The target is a DUF6221 family protein from Streptomyces.

Target sequence: MDTLTELASFLHKRLDEQGRDAELFHELTCNRQRGCGCPCRAQLLHDLFILRDIVTHCEERIANERRNGIAWPLQSTLAFQTLKALAAPFELHPDWQDNWYP

Starting minibinder: NAERKILFLMGRPARKNSKAFIEFKESAEEQKDELEELKEEADGDDKEEIEEAIDEFNDFADDISKPLGGVFRRTKRLFNRLLRRFRRRRRRN

In silico complex, binder last:
């Protein structure tokens, strides 16, 4: 399994865990804000969806460039650096690998 | 509890994401500069191909940069608000 597959899998797992935590978050916070209408929870879930979409987009760009043998590899470089940036907040997780530092 | 776990996990993104976003932007500009140099050396069909690659790169970079910047800014704002509420609750208890 190569570095891209391991890093992307790690990110998907971490974002899934945050999504499950965010589902519970609203219940604790909104007891103090009756008129909240779940904007904090909705914001967290929406932003997590955006992050997962970015991860998938980067994976697809890298896979496409690897498949086509493209002479212009710079988009895959940016995509890979984006994945590392998104993973950096999780550097203390026990499944972290030190070669993922940007 | 779930609230404490969320605050802990959001703390590093709130601090690290702005640095990571800056590094992303610097890398994007570096790669674009390399493509522009290749364009200046190329002619004919090769130059046209490089121009298309630059357009695709800019579109890709924009597709990432705008939503990512928004997420980082909103996450930091929310984390700071929740941290203040958590600290008030602990002091009262």
């Amino acid at each position: 399994m190569d570095t891209l597959t391991e890093l992307a899998s790690f990110l998907h797992k971490r974002l899934d865990e945050q999504g499950r935590d965010a589902e519970l978050f609203h219940e604790l916070t909104c007891n103090r804000q009756r008129g909240c209408g779940c904007p904090c929870r909705a914001q967290l879930l929406h932003d997590l969806f955006i992050l997962r979409d970015i991860v998938t987009h980067c994976e697809e760009r890298i896979a496409n460039e690897r498949r086509n043998g493209i002479a212009w590899p710079l988009q895959s470089t940016l995509a890979f650096q984006t994945l590392k940036a998104l993973a950096a907040p999780f550097e203390l997780h026990p499944d972290w690998q030190d070669n993922w530092y940007p | 509890n779930a609230e404490r776990k969320i605050l802990f996990l959001m703390g590093r993104p709130a601090r690290k994401n702005s640095k990571a976003f800056i590094e992303f932007k610097e890398s994007a500009e570096e790669q674009k500069d390399e493509l522009e140099e290749l364009k200046e050396e190329a002619d004919g069909d090769d130059k046209e191909e490089i121009e298309e690659a630059i357009d695709e790169f800019n579109d890709f970079a924009d597709d990432i940069s705008k939503p990512l910047g928004g997420v980082f800014r909103r996450t930091k704002r929310l984390f700071n608000r929740l941290l203040r509420r958590f600290r008030r609750r602990r002091r009262r208890n």

All structures and effects on binding described here were predicted by computation, not measured.

The first step, L78F/R92K, was predicted to render the binder far less potent than the starting design, which remained the template (the best design so far). Binder L78 had rested against target C40 and L44 from the second helix, while R92 sat in a loop with no stable contact. The variant could not be placed reliably on the target, so the idea that phenylalanine was too bulky was only a guess.

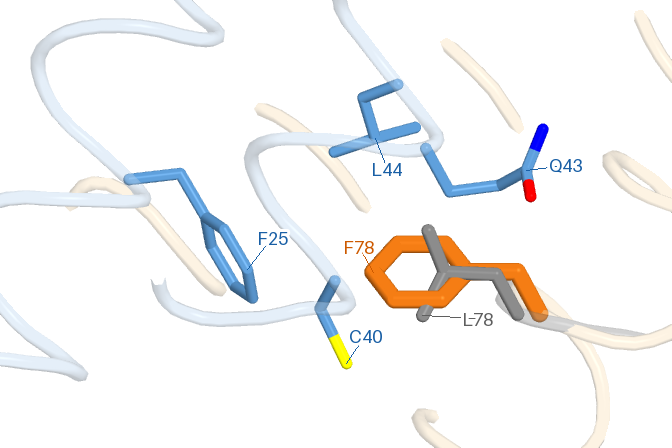
Binder L78F near target F25, C40, Q43 and L44, with the old side chain in gray, the new one in orange and target residues in blue. The close-ups each come from a single predicted structure, whose polar contacts are dashed; the text follows the consensus of the predictions, so the two can differ.

With L68F/L78F, predicted affinity fell far below the template's. Binder L68, also on the second helix, had leaned on target I54, and again no trustworthy bound structure emerged. The shared L78F was the natural suspect, although L68F could have done its own damage.

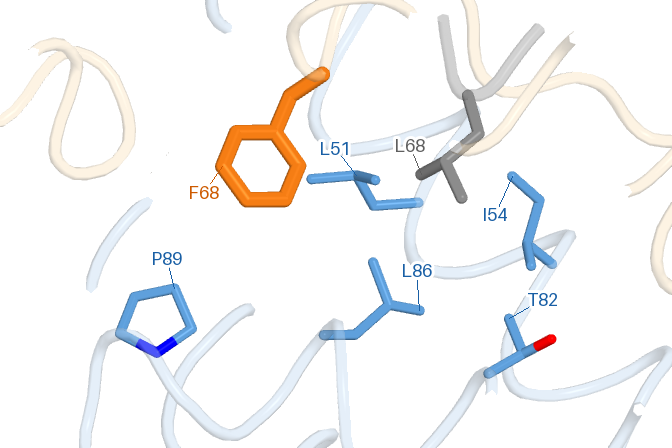
Binder L68F, overlaid on the template's pose, near target L51, I54, T82 and L86.

The E23V/E56D variant seemed, in the model, to bind far more strongly, and it became the template. On the first helix, binder E23 had only grazed target P102, whereas valine settled against both A85 and P102. On the second, binder E56 had lacked a regular partner, but the shorter aspartate formed a salt bridge with target R61. Either the better nonpolar fit or the new charge pair could explain the gain.

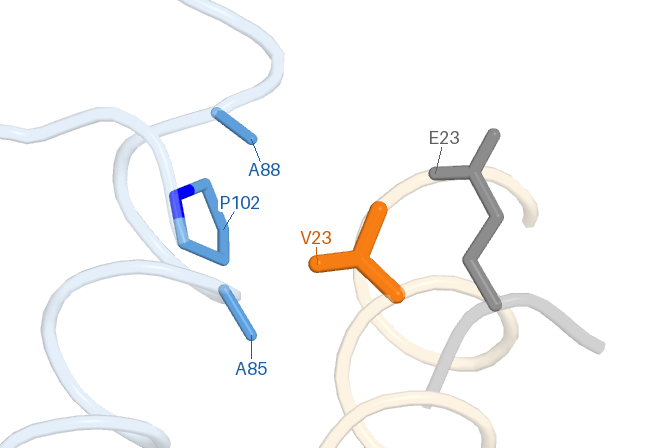
Binder E23V beside target A85, A88 and P102, with the previous binder overlaid on the new pose.

Next came L9K/F24L, which was expected to associate less readily than the template. Binder position 9 traded hydrophobic contact with target F25 for a salt bridge to D21. Leucine at 24 kept the ring's partners, target L78 and T82, and added Q81, but neighboring binder V23 lost hold of target A85 and P102. The new charge pair may not have repaid the lost nonpolar packing.

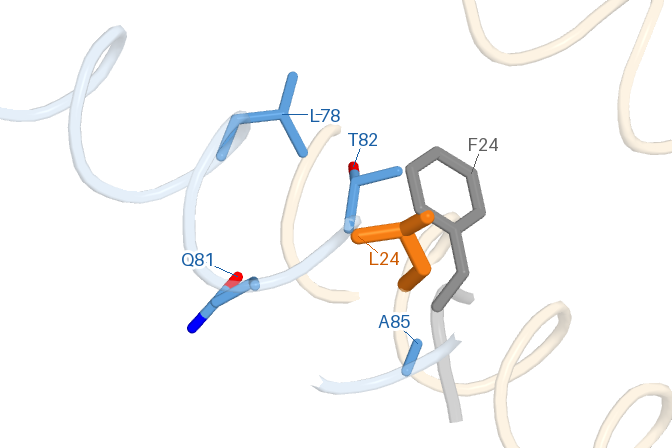
Binder F24L among target L78, Q81, T82 and A85.

Benchmarked against the template, I6R/P67K ranked higher for predicted binding and was carried forward. Arginine at binder position 6 preserved isoleucine's contact with target F25. Lysine at 67 kept proline's contact with target I54, reached I50 and formed a salt bridge with D53. A long carbon chain with a charged tip suits a greasy patch edged by an acid, and removing proline may also have steadied the second helix, though neither mutation was tested alone.

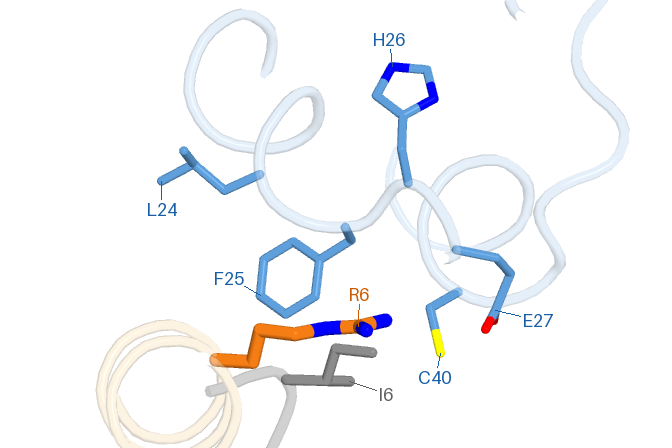
Binder I6R near target L24, F25, H26 and E27.

A20T/F57H left the binder about equally potent in the prediction, so the template stayed. Binder A20 had touched target L86 and P89; threonine touched A85 and L86 and hydrogen-bonded to the backbone of A85. Histidine at binder position 57 lay against target L78, as phenylalanine had. Both mutations may have been neutral, or their effects may have canceled.

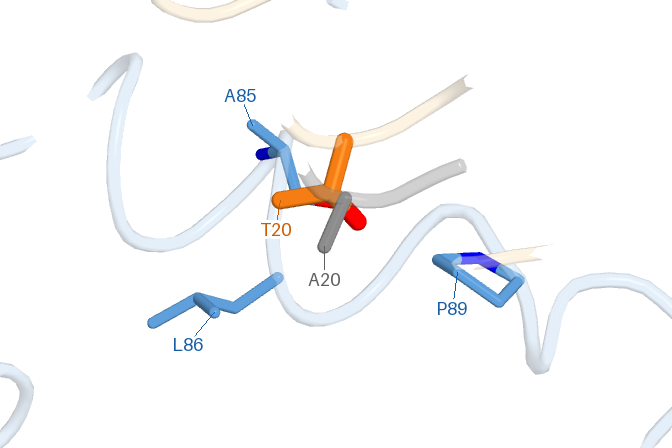
Binder A20T beside target A85, L86 and P89.

For R74P/L78F, computed affinity was greatly diminished. Binder R74 had made a salt bridge with target D47 and both packing and a backbone hydrogen bond with Q43, while binder L78 had touched target C40. Neither replacement held a lasting contact, and the binder shifted on the target. Proline removed the charge and probably distorted the helix, but L78F had already appeared in other large losses, so the blame could not be divided.

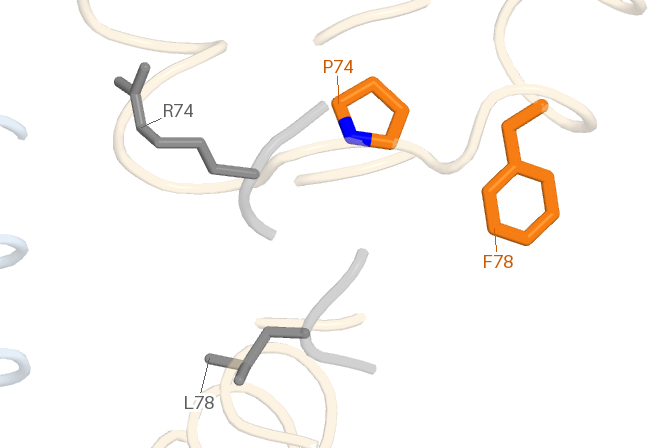
Binder R74P/L78F, with the previous binder overlaid on the new pose and no target residue close enough to show.

K16R/A20T appeared to strengthen modelled binding and gave the next template. Binder K16 had lain against target P89 and F90; arginine kept both and also hydrogen-bonded to Q18. Threonine at 20 again found the backbone of target A85. Since A20T had brought no net gain alongside F57H, the arginine, with its longer reach and extra hydrogen bond donors, was the likelier contributor, though this step did not isolate it.

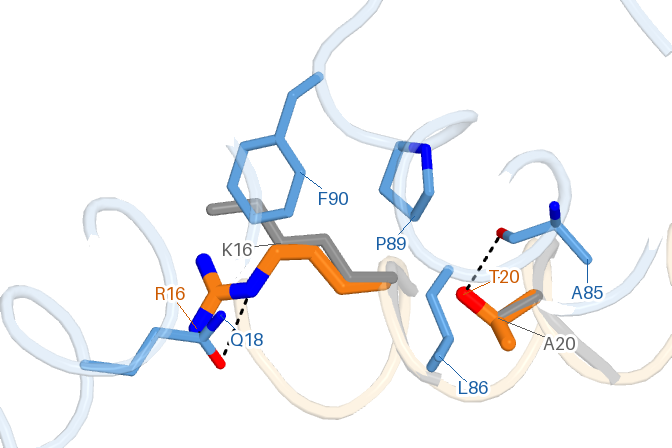
Binder K16R/A20T with target Q18, A85, L86, P89 and F90.

The D46R/F60L variant was predicted to associate about as readily as the template and was not kept. Binder position 46 stayed against target W72 despite the charge reversal, suggesting that charge mattered little there. Leucine at 60 held on to target R61 and L78 but gave up the phenylalanine's contacts with H57 and A79, at no evident net cost.

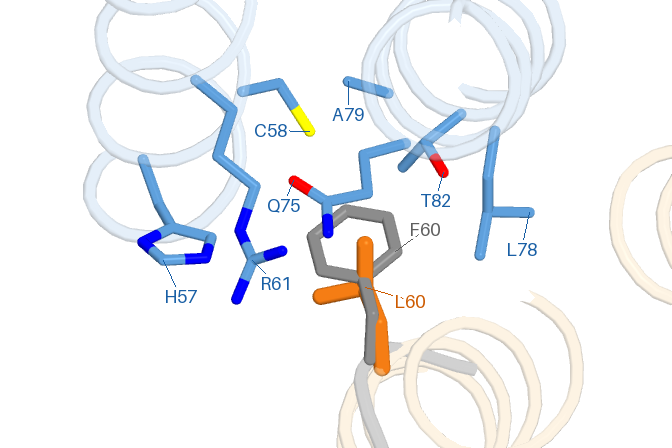
Binder F60L among target H57, R61, L78 and A79.

Set against the template, V71F/L78M ranked far lower for predicted binding. Binder V71 had nestled among target D47, I50 and L51, and phenylalanine lost the I50 contact. Methionine at 78 kept target C40 and Q43 and added L44. Farther away, binder R6 lost a salt bridge with target E27. These modest changes did not fully explain so large a drop, but a ring in a valine-sized space may have disturbed the seating of the helices.

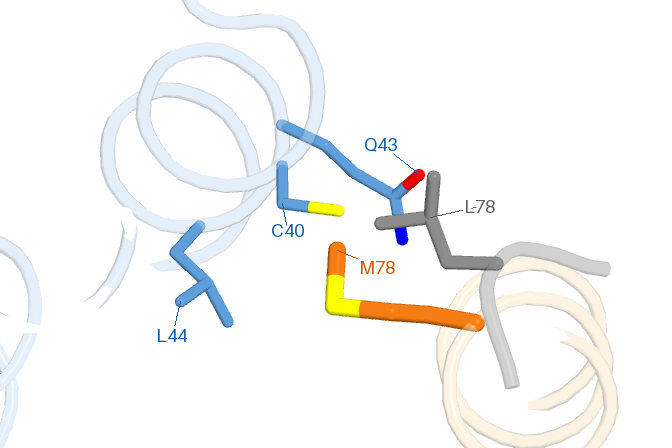
Binder L78M beside target C40, Q43 and L44.

V71I/L82H was expected to make the binder about as potent as the template, which stayed in place. Isoleucine at 71, branched like valine and only one carbon larger, retained target D47, I50 and L51. Histidine at 82 reached target C40, where the template's leucine had no persistent contact, but the addition brought no clear benefit.

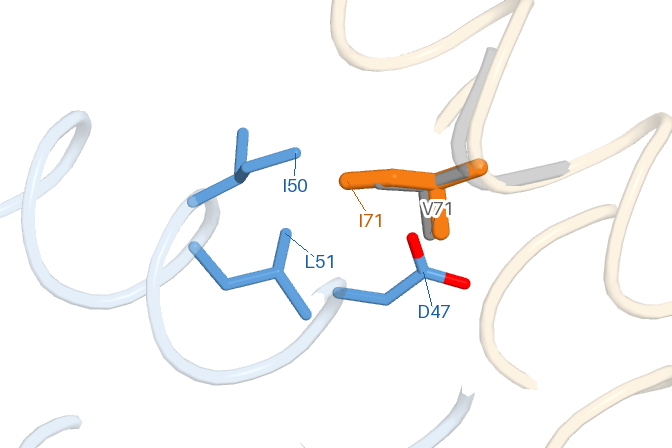
Binder V71I against target D47, I50 and L51.

Under Q31R/D46G, predicted affinity was roughly retained, and so was the template. Binder Q31 had packed against target T77 and L78 and hydrogen-bonded to the latter's backbone. Arginine bonded instead to target T77 and the backbone of P73 and Q75, while glycine at 46 let go of target W72. This end of the interface seemed able to accept more than one polar arrangement.

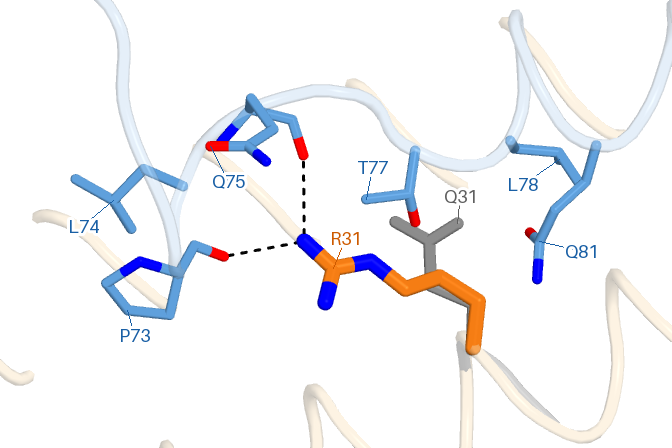
Binder Q31R near target P73, Q75, T77 and L78.

The K5R/L7A variant seemed to bind about as strongly as the template in the model and was set aside. Neither first-helix position engaged the target consistently before or after mutation, which plausibly explained the lack of effect.

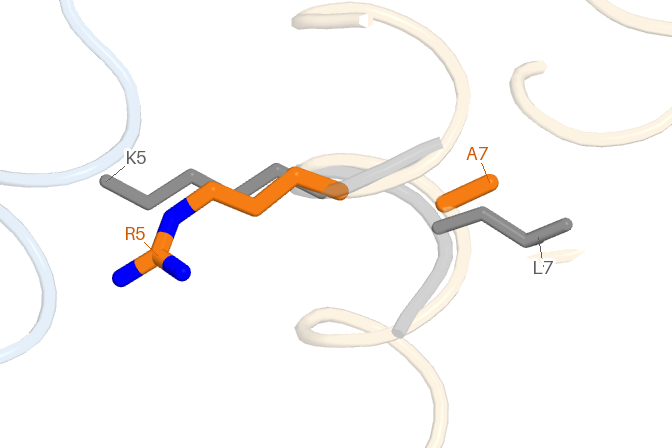
Binder K5R/L7A, with no target residue near enough to be drawn.

V71I/R73Q was computed to associate about as readily as the template and did not replace it. Isoleucine again fitted against target D47, I50 and L51, and binder position 73 had no regular partner as either arginine or glutamine. This reinforced the impression that position 71 accepted a small increase in aliphatic bulk.

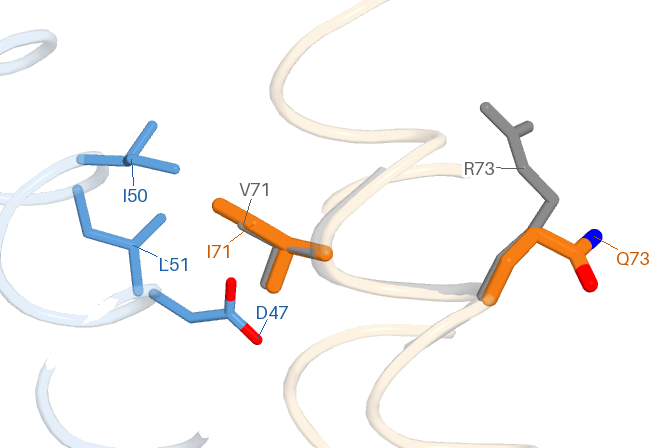
Binder V71I/R73Q, shown with target D47, I50 and L51.

Compared with the template, L9I/R16I ranked lower for predicted binding. Isoleucine at binder position 9 kept target L24 and F25 and added D21. At 16, isoleucine still covered target P89 and F90 but, having no polar tip, lost the hydrogen bond to Q18. That fitted a useful role for arginine, although the salt bridge from binder R6 to target E27 also disappeared and L9I could not be cleared.

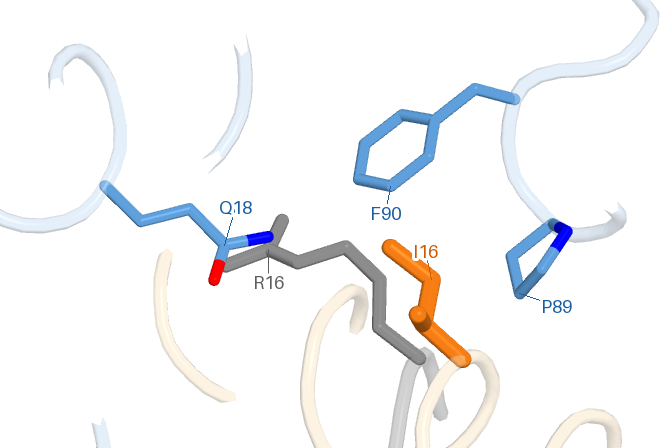
Binder R16I beside target Q18, P89 and F90.

D56A/L78M was predicted to leave potency about equal, and the template was unchanged. Alanine at binder position 56 exchanged the salt bridge with target R61 for contact with Q75, and methionine at 78 again added target L44 to C40 and Q43. Unless the two mutations offset each other, this suggested that E23V had mattered more than E56D in their joint gain, and that V71F had driven the loss in V71F/L78M.

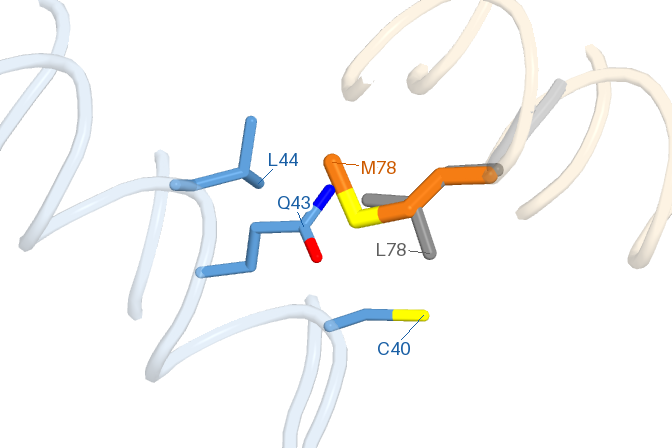
Binder L78M with target C40, Q43 and L44.

With S27A/V71I, modelled affinity held near that of the template, which was kept. Alanine at binder position 27 still touched target Q81 but could not make serine's hydrogen bond to it, and isoleucine at 71 had the same partners as valine. The bond appeared dispensable, perhaps because water can satisfy a glutamine just as well.

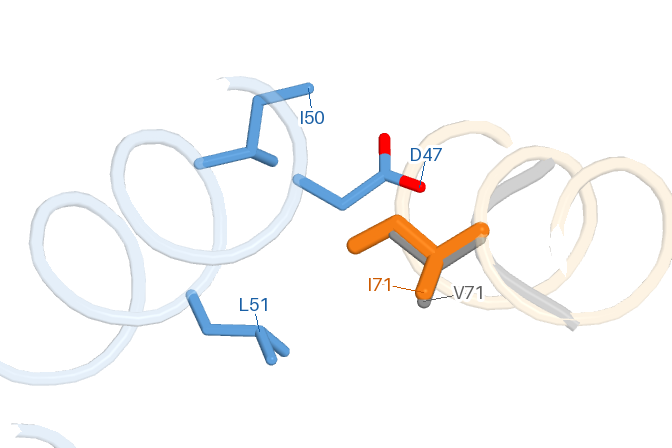
Binder V71I next to target D47, I50 and L51.

The F57H/K67L variant appeared to bind about as strongly as the template in the prediction and was not adopted. Histidine at binder position 57 stayed on target L78. Leucine at 67 kept target I50 and I54 while dropping the salt bridge with D53. Any benefit from the earlier P67K may therefore have come from packing or from removing proline, more than from charge.

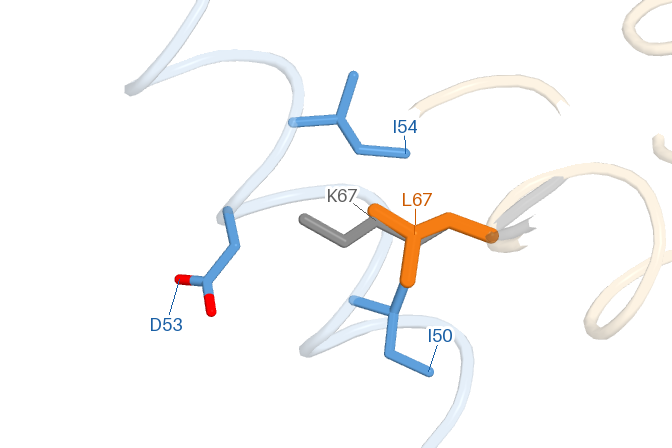
Binder K67L near target I50, D53 and I54.

The best design overall was the template that emerged from the eighth step. It carried I6R/K16R/A20T/E23V/E56D/P67K, had a confidently modelled interface and was predicted to bind far better than the starting design.

Final minibinder: NAERKRLFLMGRPARRNSKTFIVFKESAEEQKDELEELKEEADGDDKEEIEEAIDDFNDFADDISKKLGGVFRRTKRLFNRLLRRFRRRRRRN

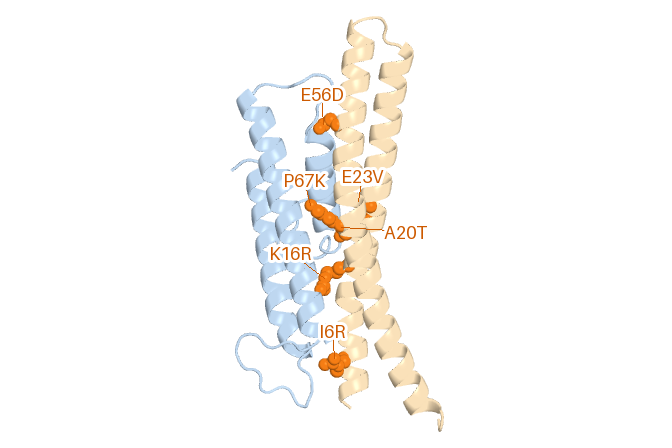
The whole final complex, with the target in pale blue, the binder in pale orange and the side chains changed from the start as orange spheres.

For this target, the predictions favored two helices presenting well-fitted nonpolar side chains, with long polar ones where packing and hydrogen bonding could be combined. On the first helix, that meant binder L9 and M10 over target F25, a small hydrophobic V23 against target A85 and P102, and an aromatic F24 on target L78 and T82. Binder R6 spanned target F25 and E27, R16 linked target P89 and F90 to Q18, and T20 offered its hydroxyl to the backbone of target A85.

On the second helix, the favored arrangement placed lysine or leucine at binder position 67 against target I50 and I54, with leucine at 68 beside it. Valine or isoleucine suited position 71, arginine at 74 paired with target D47, and leucine or the flexible methionine at 78 fitted target C40 and Q43. Binder positions 57 and 60 covered target L78 and tolerated histidine and leucine, respectively. The salt bridges from binder positions 56 and 67 and the hydrogen bond from 27 looked optional.

Because mutations came in pairs, these individual preferences remained inferences. The predictions argued most strongly against phenylalanine at binder positions 78 and 71. Phenylalanine at 68 and proline at 74 also appeared in large losses, though only alongside L78F. Milder warnings applied to L9K/F24L and L9I/R16I, both of which disturbed the first helix's packing or polar contacts.